The target was holo-[acyl-carrier-protein] synthase.

Target sequence: MDITDVFRFEKKLDGSNSAFFNKCFTEDEIRYCESATLLTKKAERYAARFAAKEAVGKALGTGLMSEGVGMQDIEVIKDDRGTPSVKLTGGALAHAEKIGMSSVSISLSHDGGMAGAYCVMLTEK

Starting minibinder: GSIDIDISLLGDVESAELYVEELPDGFIRIELEIKRNGKKKRVIVVAPSSKSQLEKVLEKLKEALKQ

The two are predicted to dock like this:
Amino acid sequence: MDITDVFRFEKKLDGSNSAFFNKCFTEDEIRYCESATLLTKKAERYAARFAAKEAVGKALGTGLMSEGVGMQDIEVIKDDRGTPSVKLTGGALAHAEKIGMSSVSISLSHDGGMAGAYCVMLTEK
Amino acid sequence: GSIDIDISLLGDVESAELYVEELPDGFIRIELEIKRNGKKKRVIVVAPSSKSQLEKVLEKLKEALKQ
């Protein structure tokens, strides 16, 4: 689980840090996070997605911002049942294909002002 | 760090290798590589290294091994 402080995201939202959000999150992720009315809830949604991107990057073995894997290449989405999952594009997808990834899943959590995620990834050679 | 995993669930596997790595920011990366029927599969879990999360990781590894 990649742990992220929700309060830190609250401060970024108050501080007009649009460049940070546009660099790290896709338009669809921003739309979802911003659909909440309370600042604390927006921050929680962003923090959870940031944690998920970190966890997936660590599972790929590359981390973020290396080997062509950007923050937006790992997008948190919801499936038809509302369950969080990830969509890989660009460098993340290319790397996942090279290592033979057959599935990836995430779990999001928050408690006590902290957001977290963990990742389970299966690969076949 | 090391984690004890009950490998009796592996049953019909040809080989199994477990790799555990503590990450600098309080995470643990666990990789279980299994060879079965000439094919290799890997289960990779990244989770926080807290005691409660490690228990969840072990449950996920057990589920993956049953498949």
């Amino acid at each position: 689980m990649d742990i992220t402080d929700v309060f830190r995201f609250e401060k970024k939202l108050d501080g007009s840090n649009s460049a940070f959000f546009n660099k790290c999150f896709t338009e669809d992720e921003i739309r979802y996070c911003e659909s909440a009315t309370l600042l604390t809830k927006k921050a929680e949604r962003y923090a959870a997605r940031f944690a998920a991107k970190e966890a997936v990057g660590k599972a790929l073995g590359t981390g973020l911002m290396s080997e062509g894997v950007g923050m937006q290449d790992i997008e948190v989405i919801k499936d038809d049942r509302g369950t969080p999952s990830v969509k890989l594009t660009g460098g993340a997808l290319a790397h996942a294909e090279k290592i033979g990834m057959s599935s990836v899943s995430i779990s999001l959590s928050h408690d006590g002002g902290m957001a977290g995620a963990y990742c389970v990834m299966l690969t076949e050679k | 760090g090391s984690i004890d995993i009950d490998i009796s669930l592996l049953g019909d596997v040809e080989s199994a290798e477990l790799y555990v790595e503590e990450l600098p920011d309080g995470f643990i990366r666990i990789e279980l590589e299994i060879k079965r029927n000439g094919k290799k599969k890997r289960v990779i879990v990244v989770a926080p290294s807290s005691k409660s999360q490690l228990e969840k990781v072990l449950e996920k590894l057990k589920e993956a091994l049953k498949q």

Every structure and binding effect described here was computed rather than measured.

## Variant 1: Q53→W

The replacement Q53→W, in the binder's helix, was neither favored nor disfavored by the calculation, and the starting design was retained. Q53 had only grazed target Y118, whereas the indole lay against target S109, G116, A117 and Y118. Binder V57 also reached Y118, but binder F27 lost target M1 and D2, which may have offset the gains.

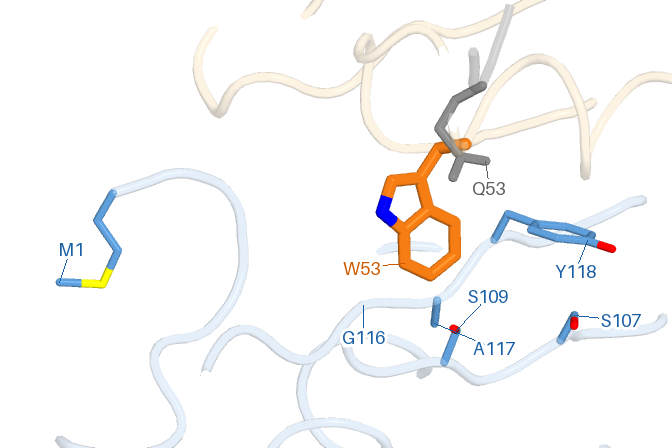
Q53→W, with the old side chain in gray, the new one in orange, and target M1, S107, S109, G116, A117 and Y118 in blue. Each close-up shows one of several predicted models, with close polar atoms joined by dashes; some don't hold up in repeat predictions, and the text doesn't count them.

## Variant 2: F27→I

F27→I, in the second strand, made no appreciable difference and was not kept. The smaller side chain still met target M1 and D2 but no longer I3, and binder D25 lost its salt bridge to target K58. Neither contact appeared essential.

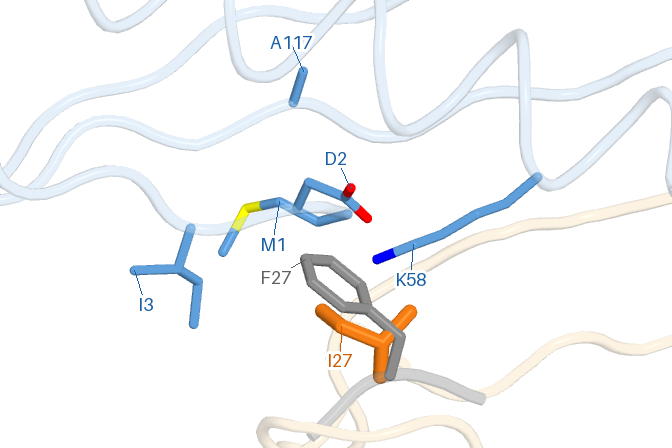
F27→I beside target M1, D2, I3, K58 and A117.

## Variant 3: V57→A

V57→A, in the helix, was favored by the calculation and gave the best design so far. Neither valine nor alanine made steady contact with the target, so the contacts did not explain the result. A smaller side chain may have let the helix settle more easily against the target.

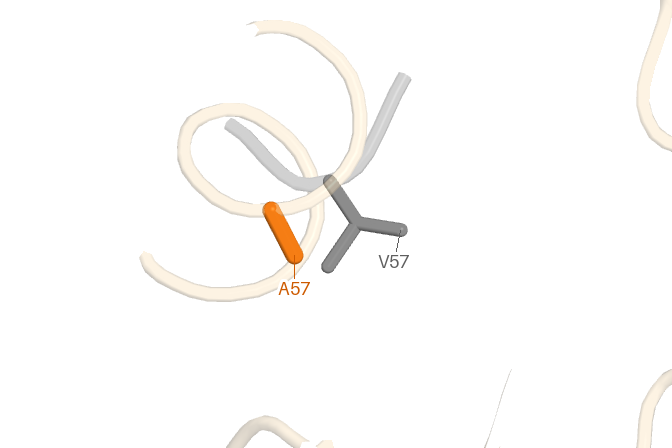
V57→A, with no target residue near enough to be drawn.

## Variant 4: V46→A + A47→I

The third-strand pair V46→A + A47→I was strongly disfavored and was discarded. V46 had rested against target A55, K58 and A59 while its backbone hydrogen-bonded to C119, and A47 had brushed target Y118. The variant could not be placed reliably on the target. Isoleucine may have crowded the paired strands, although the replacements were not tested separately.

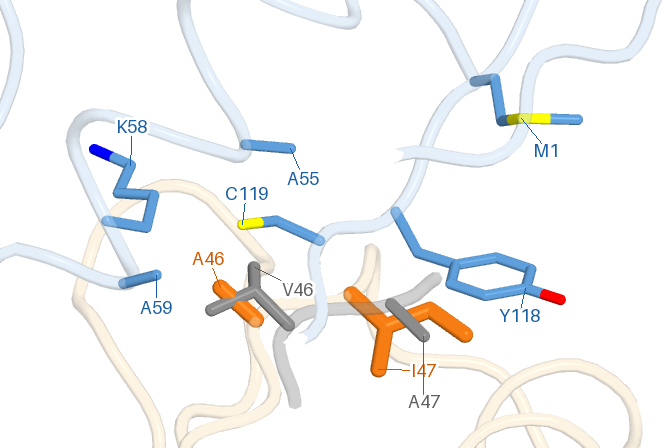
V46→A + A47→I with target M1, A55, K58, A59, Y118 and C119.

## Variant 5: F27→L + R29→H + I44→L

F27→L + R29→H + I44→L, spanning the second and third strands, was disfavored and set aside. F27 had contacted target M1, D2 and K58, R29 had hydrogen-bonded to the backbone of target K58 and A59, and I44 had touched target A59 while pairing with the M121 backbone. No dependable binding arrangement emerged for comparison. Histidine may have lacked the reach of arginine, but any of the three could have been responsible.

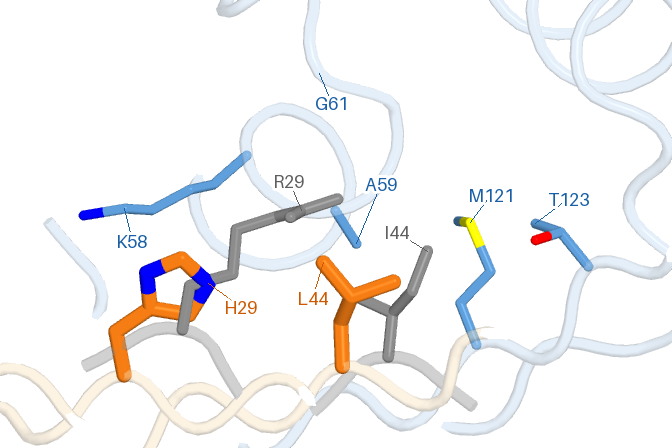
I44→L and R29→H with target K58, A59, G61, M121 and T123.

## Variant 6: E21→R + D25→E

With E21→R + D25→E the calculation showed no preference, and neither was adopted. Position 21, in the first strand, stayed clear of the target. In the loop, E25 formed a salt bridge with target K58 but exchanged one acidic target neighbor, D2, for another, E54, so attraction and repulsion may have balanced. Binder K41 also lost contact with target E124.

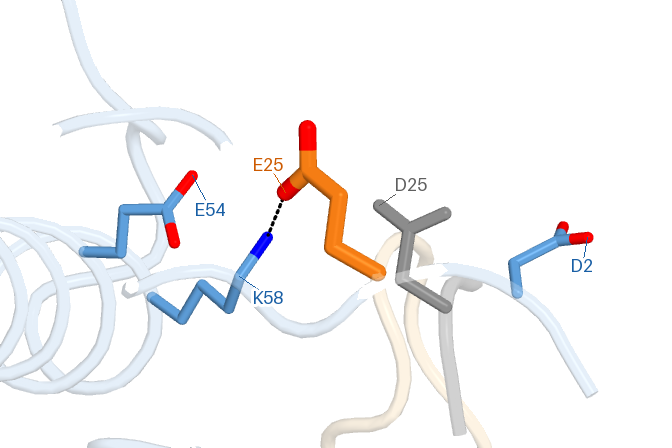
D25→E among target D2, E54 and K58.

## Variant 7: K40→N + R42→I + V43→I

K40→N + R42→I + V43→I, in the third strand, came out level with the best design so far and was not carried forward. N40 gained a backbone hydrogen bond to target K125. I42 kept the backbone pairing with target T123 but lost arginine's additional hydrogen bond to it, and I43 met target L122 more loosely than valine had. This stretch seemed to depend more on its backbone than on these side chains.

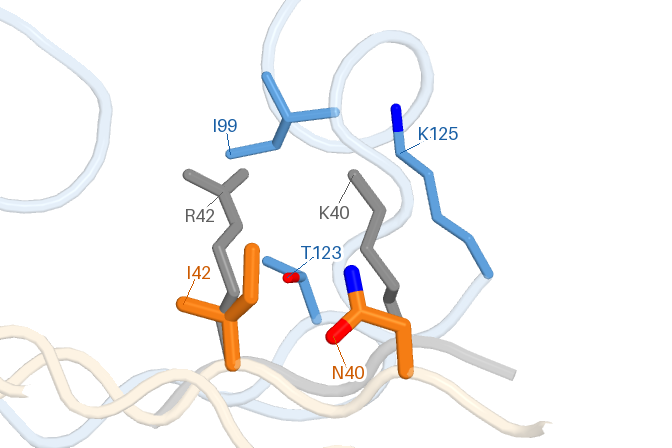
R42→I and K40→N near target I99, T123 and K125.

## Variant 8: F27→W + S50→D

F27→W + S50→D was favored, and both replacements were kept. Where phenylalanine had met target M1, D2 and K58, tryptophan lay against I3, A55 and K58, extending over the target helix. Loop position 50 made no steady contact in either form, and binder K60 lost target V120. The broader aromatic surface was thus the likelier cause, although it was not isolated.

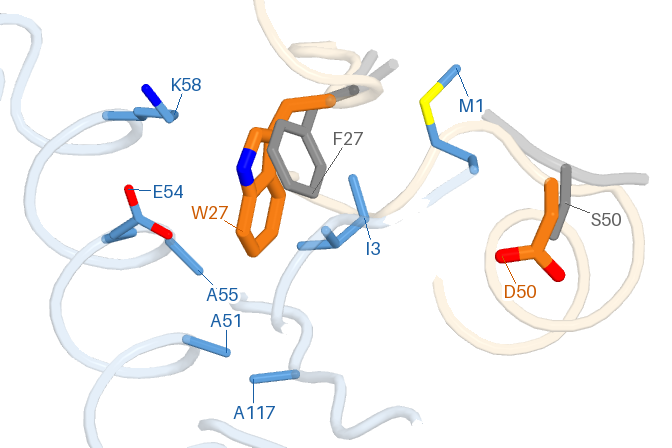
F27→W + S50→D with target M1, I3, A51, E54, A55, K58 and A117.

## Variant 9: L23→I + Q53→R

L23→I + Q53→R was disfavored by the calculation and dropped. First-strand position 23 contacted target K58 with either side chain. In the helix, Q53 had by now acquired a hydrogen bond to target S109, whereas arginine only skimmed S109, G116 and Y118. A long, charged residue may have suited this uncharged patch poorly, though an effect of I23 could not be excluded.

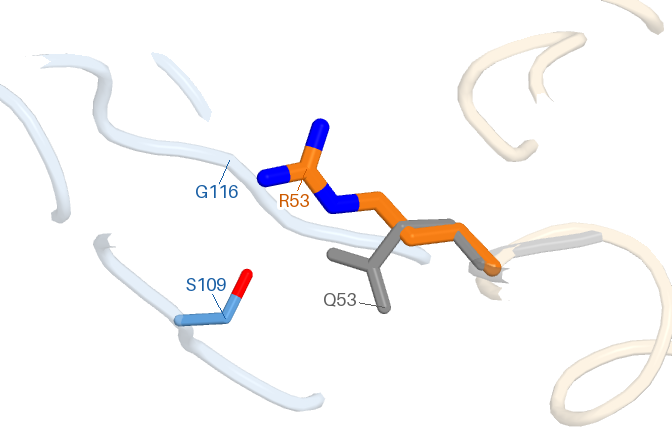
Q53→R beside target S109 and G116.

## Variant 10: G26→N + V46→A + A64→V

The combination G26→N + V46→A + A64→V was favored and became the best design so far. Loop residue N26 contacted target M1, where glycine had only brushed I3. In the helix, V64 turned a marginal contact with target V120 into packing against V120 and L122, a plausible hydrophobic gain, and binder K60 regained V120. Credit could not be apportioned. A46 preserved valine's contacts, which suggested that A47→I had been the main difficulty in variant 4.

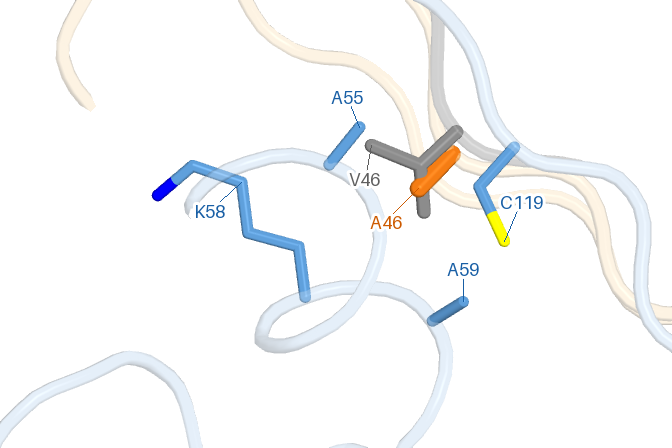
V46→A against target A55, K58, A59 and C119.

## Variant 11: N26→G + W27→Y + Q53→L

N26→G + W27→Y + Q53→L was disfavored, leaving the best design so far unchanged. Glycine lost target M1, and leucine could not hydrogen-bond to target S109. Tyrosine kept target A55 and K58 and bonded to the A117 backbone, but gave up E54. Binder V64 also lost target V120, and a restored salt bridge from binder D25 to target K58 evidently did not compensate.

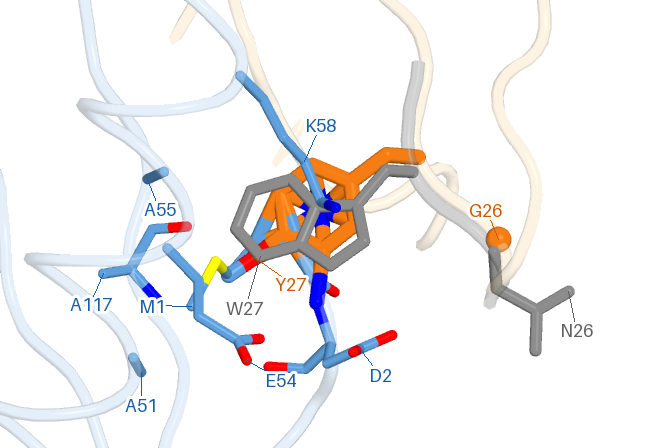
W27→Y and N26→G with target M1, D2, A51, E54, A55, K58 and A117.

## Variant 12: K40→R

K40→R, in the third strand, was neutral in the calculation and was not retained. Both side chains made only glancing contact with target E124, consistent with a peripheral site indifferent to the choice of basic residue.

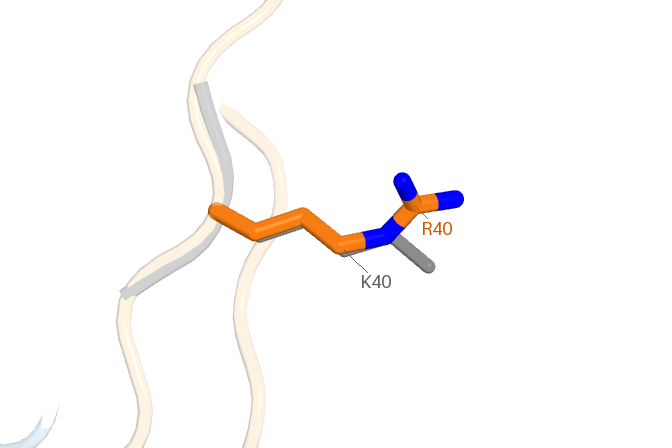
K40→R, with no target residue close enough to be shown.

## Variant 13: Q53→L

Q53→L alone was neither favored nor disfavored, so glutamine stayed. Its hydrogen bond to target S109 gave way to faint contacts with M1, S109, G116, A117 and Y118. The bond therefore seemed dispensable, and the setback in variant 11 more probably involved binder position 26 or 27.

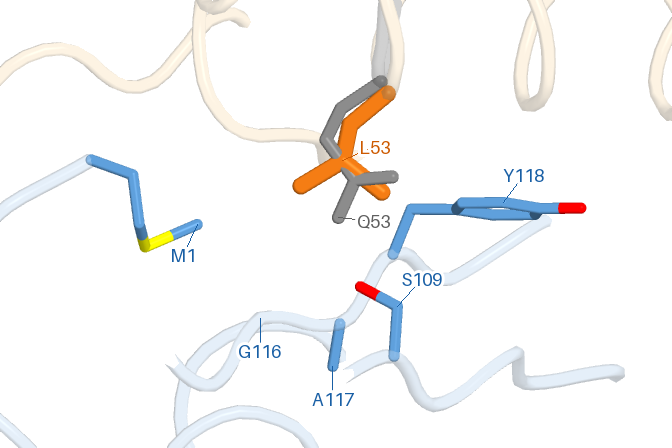
Q53→L among target M1, S109, G116, A117 and Y118.

## Variant 14: V43→L + A57→L

V43→L + A57→L was heavily disfavored and went no further. In the third strand, L43 met target L122 more fully, while binder I44 and A47 gained packing against target M121 and Y118, respectively. In the helix, however, A57 had come to rest against Y118, and leucine lost that contact. Binder K56 also left Y118, and Q53 lost its bond to target S109, as though the larger residue had displaced the helix.

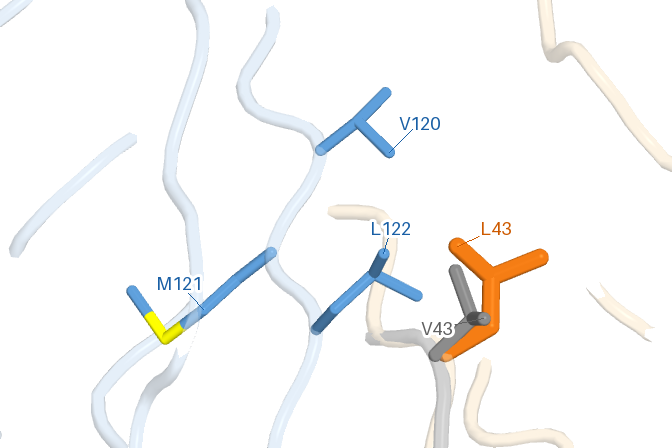
V43→L beside target V120, M121 and L122.

## Variant 15: A57→I

The single replacement A57→I was strongly disfavored, and alanine was retained. Binder positions 57 and 60 both lost target Y118, and Q53 again lost target S109. New packing by binder V43 and A47 did not make up for this. Together with variants 3 and 14, the result suggested that the helix needed a very small residue here to sit against the tyrosine ring.

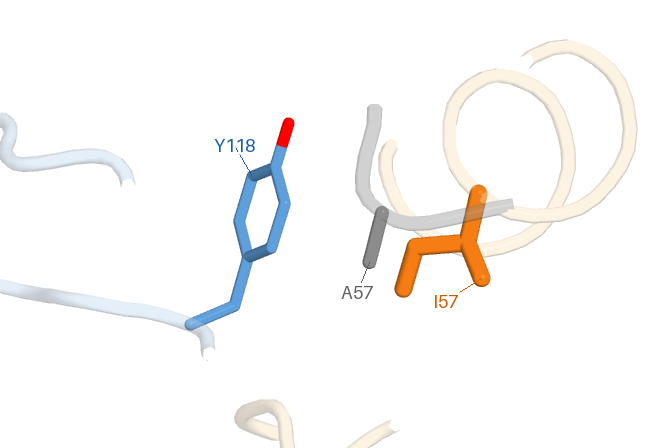
A57→I next to target Y118.

## Variant 16: S2→N + D25→E + K41→R

S2→N + D25→E + K41→R was favored by the calculation, and all three were kept. Binder position 2 had no steady target contact before or after. E25 gave up packing and a backbone hydrogen bond with target D2, escaping that like charge but approaching target E54. In the third strand, R41 kept lysine's contact with target L122 and added a salt bridge to E124, the most plausible source of the gain, though not tested alone.

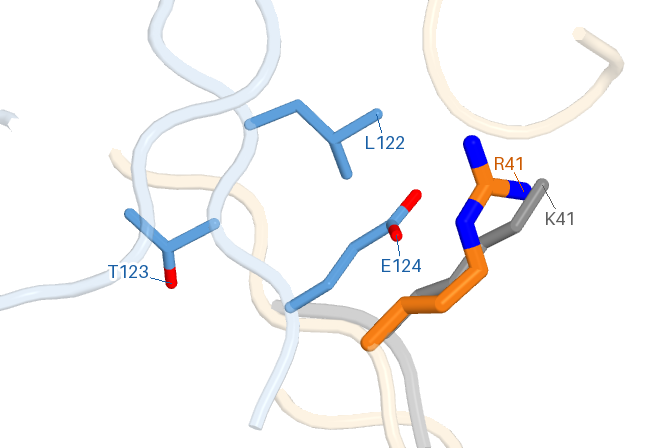
K41→R with target L122, T123 and E124.

## The resulting design

Variant 16 was the best overall and was strongly favored over the starting design. It carried S2→N + D25→E + G26→N + F27→W + K41→R + V46→A + S50→D + V57→A + A64→V, and its interface was predicted with confidence.

Final sequence: GNIDIDISLLGDVESAELYVEELPENWIRIELEIKRNGKKRRVIVAAPSDKSQLEKALEKLKEVLKQ

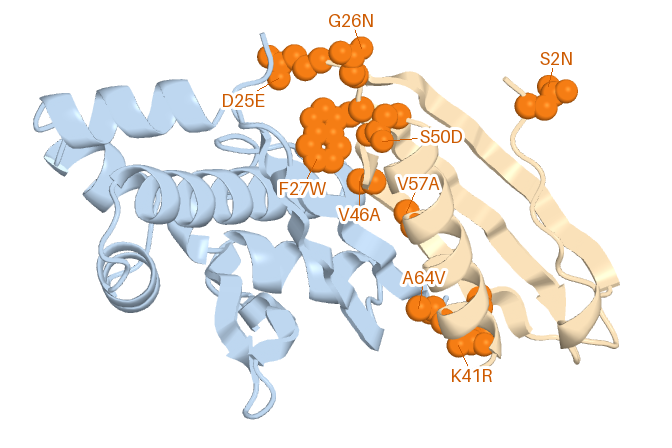
The final complex, with the target in pale blue, the binder in pale orange and side chains that differ from the start as orange spheres.

The predictions favored a binder whose third strand paired with the target, joining the backbones of positions 42, 44 and 46 to target T123, M121 and C119. Against the target helix, the preferred design offered a large aromatic at 27, an arginine at 29 reaching the backbone of K58 and A59, and aliphatic residues at 23, 44 and 46. Along the target strand, it placed valines at 45 and 64 on the hydrophobic patch of V120 and L122, and an arginine at 41 beside E124. The support for W27, R41 and V64 came only from combined replacements.

The clearest preference was for alanine at binder position 57, which lay against target Y118 together with binder K56 and K60. The predictions argued against bulk there and, less certainly, against isoleucine at 47, arginine at 53, or changing 27, 29 and 44 together.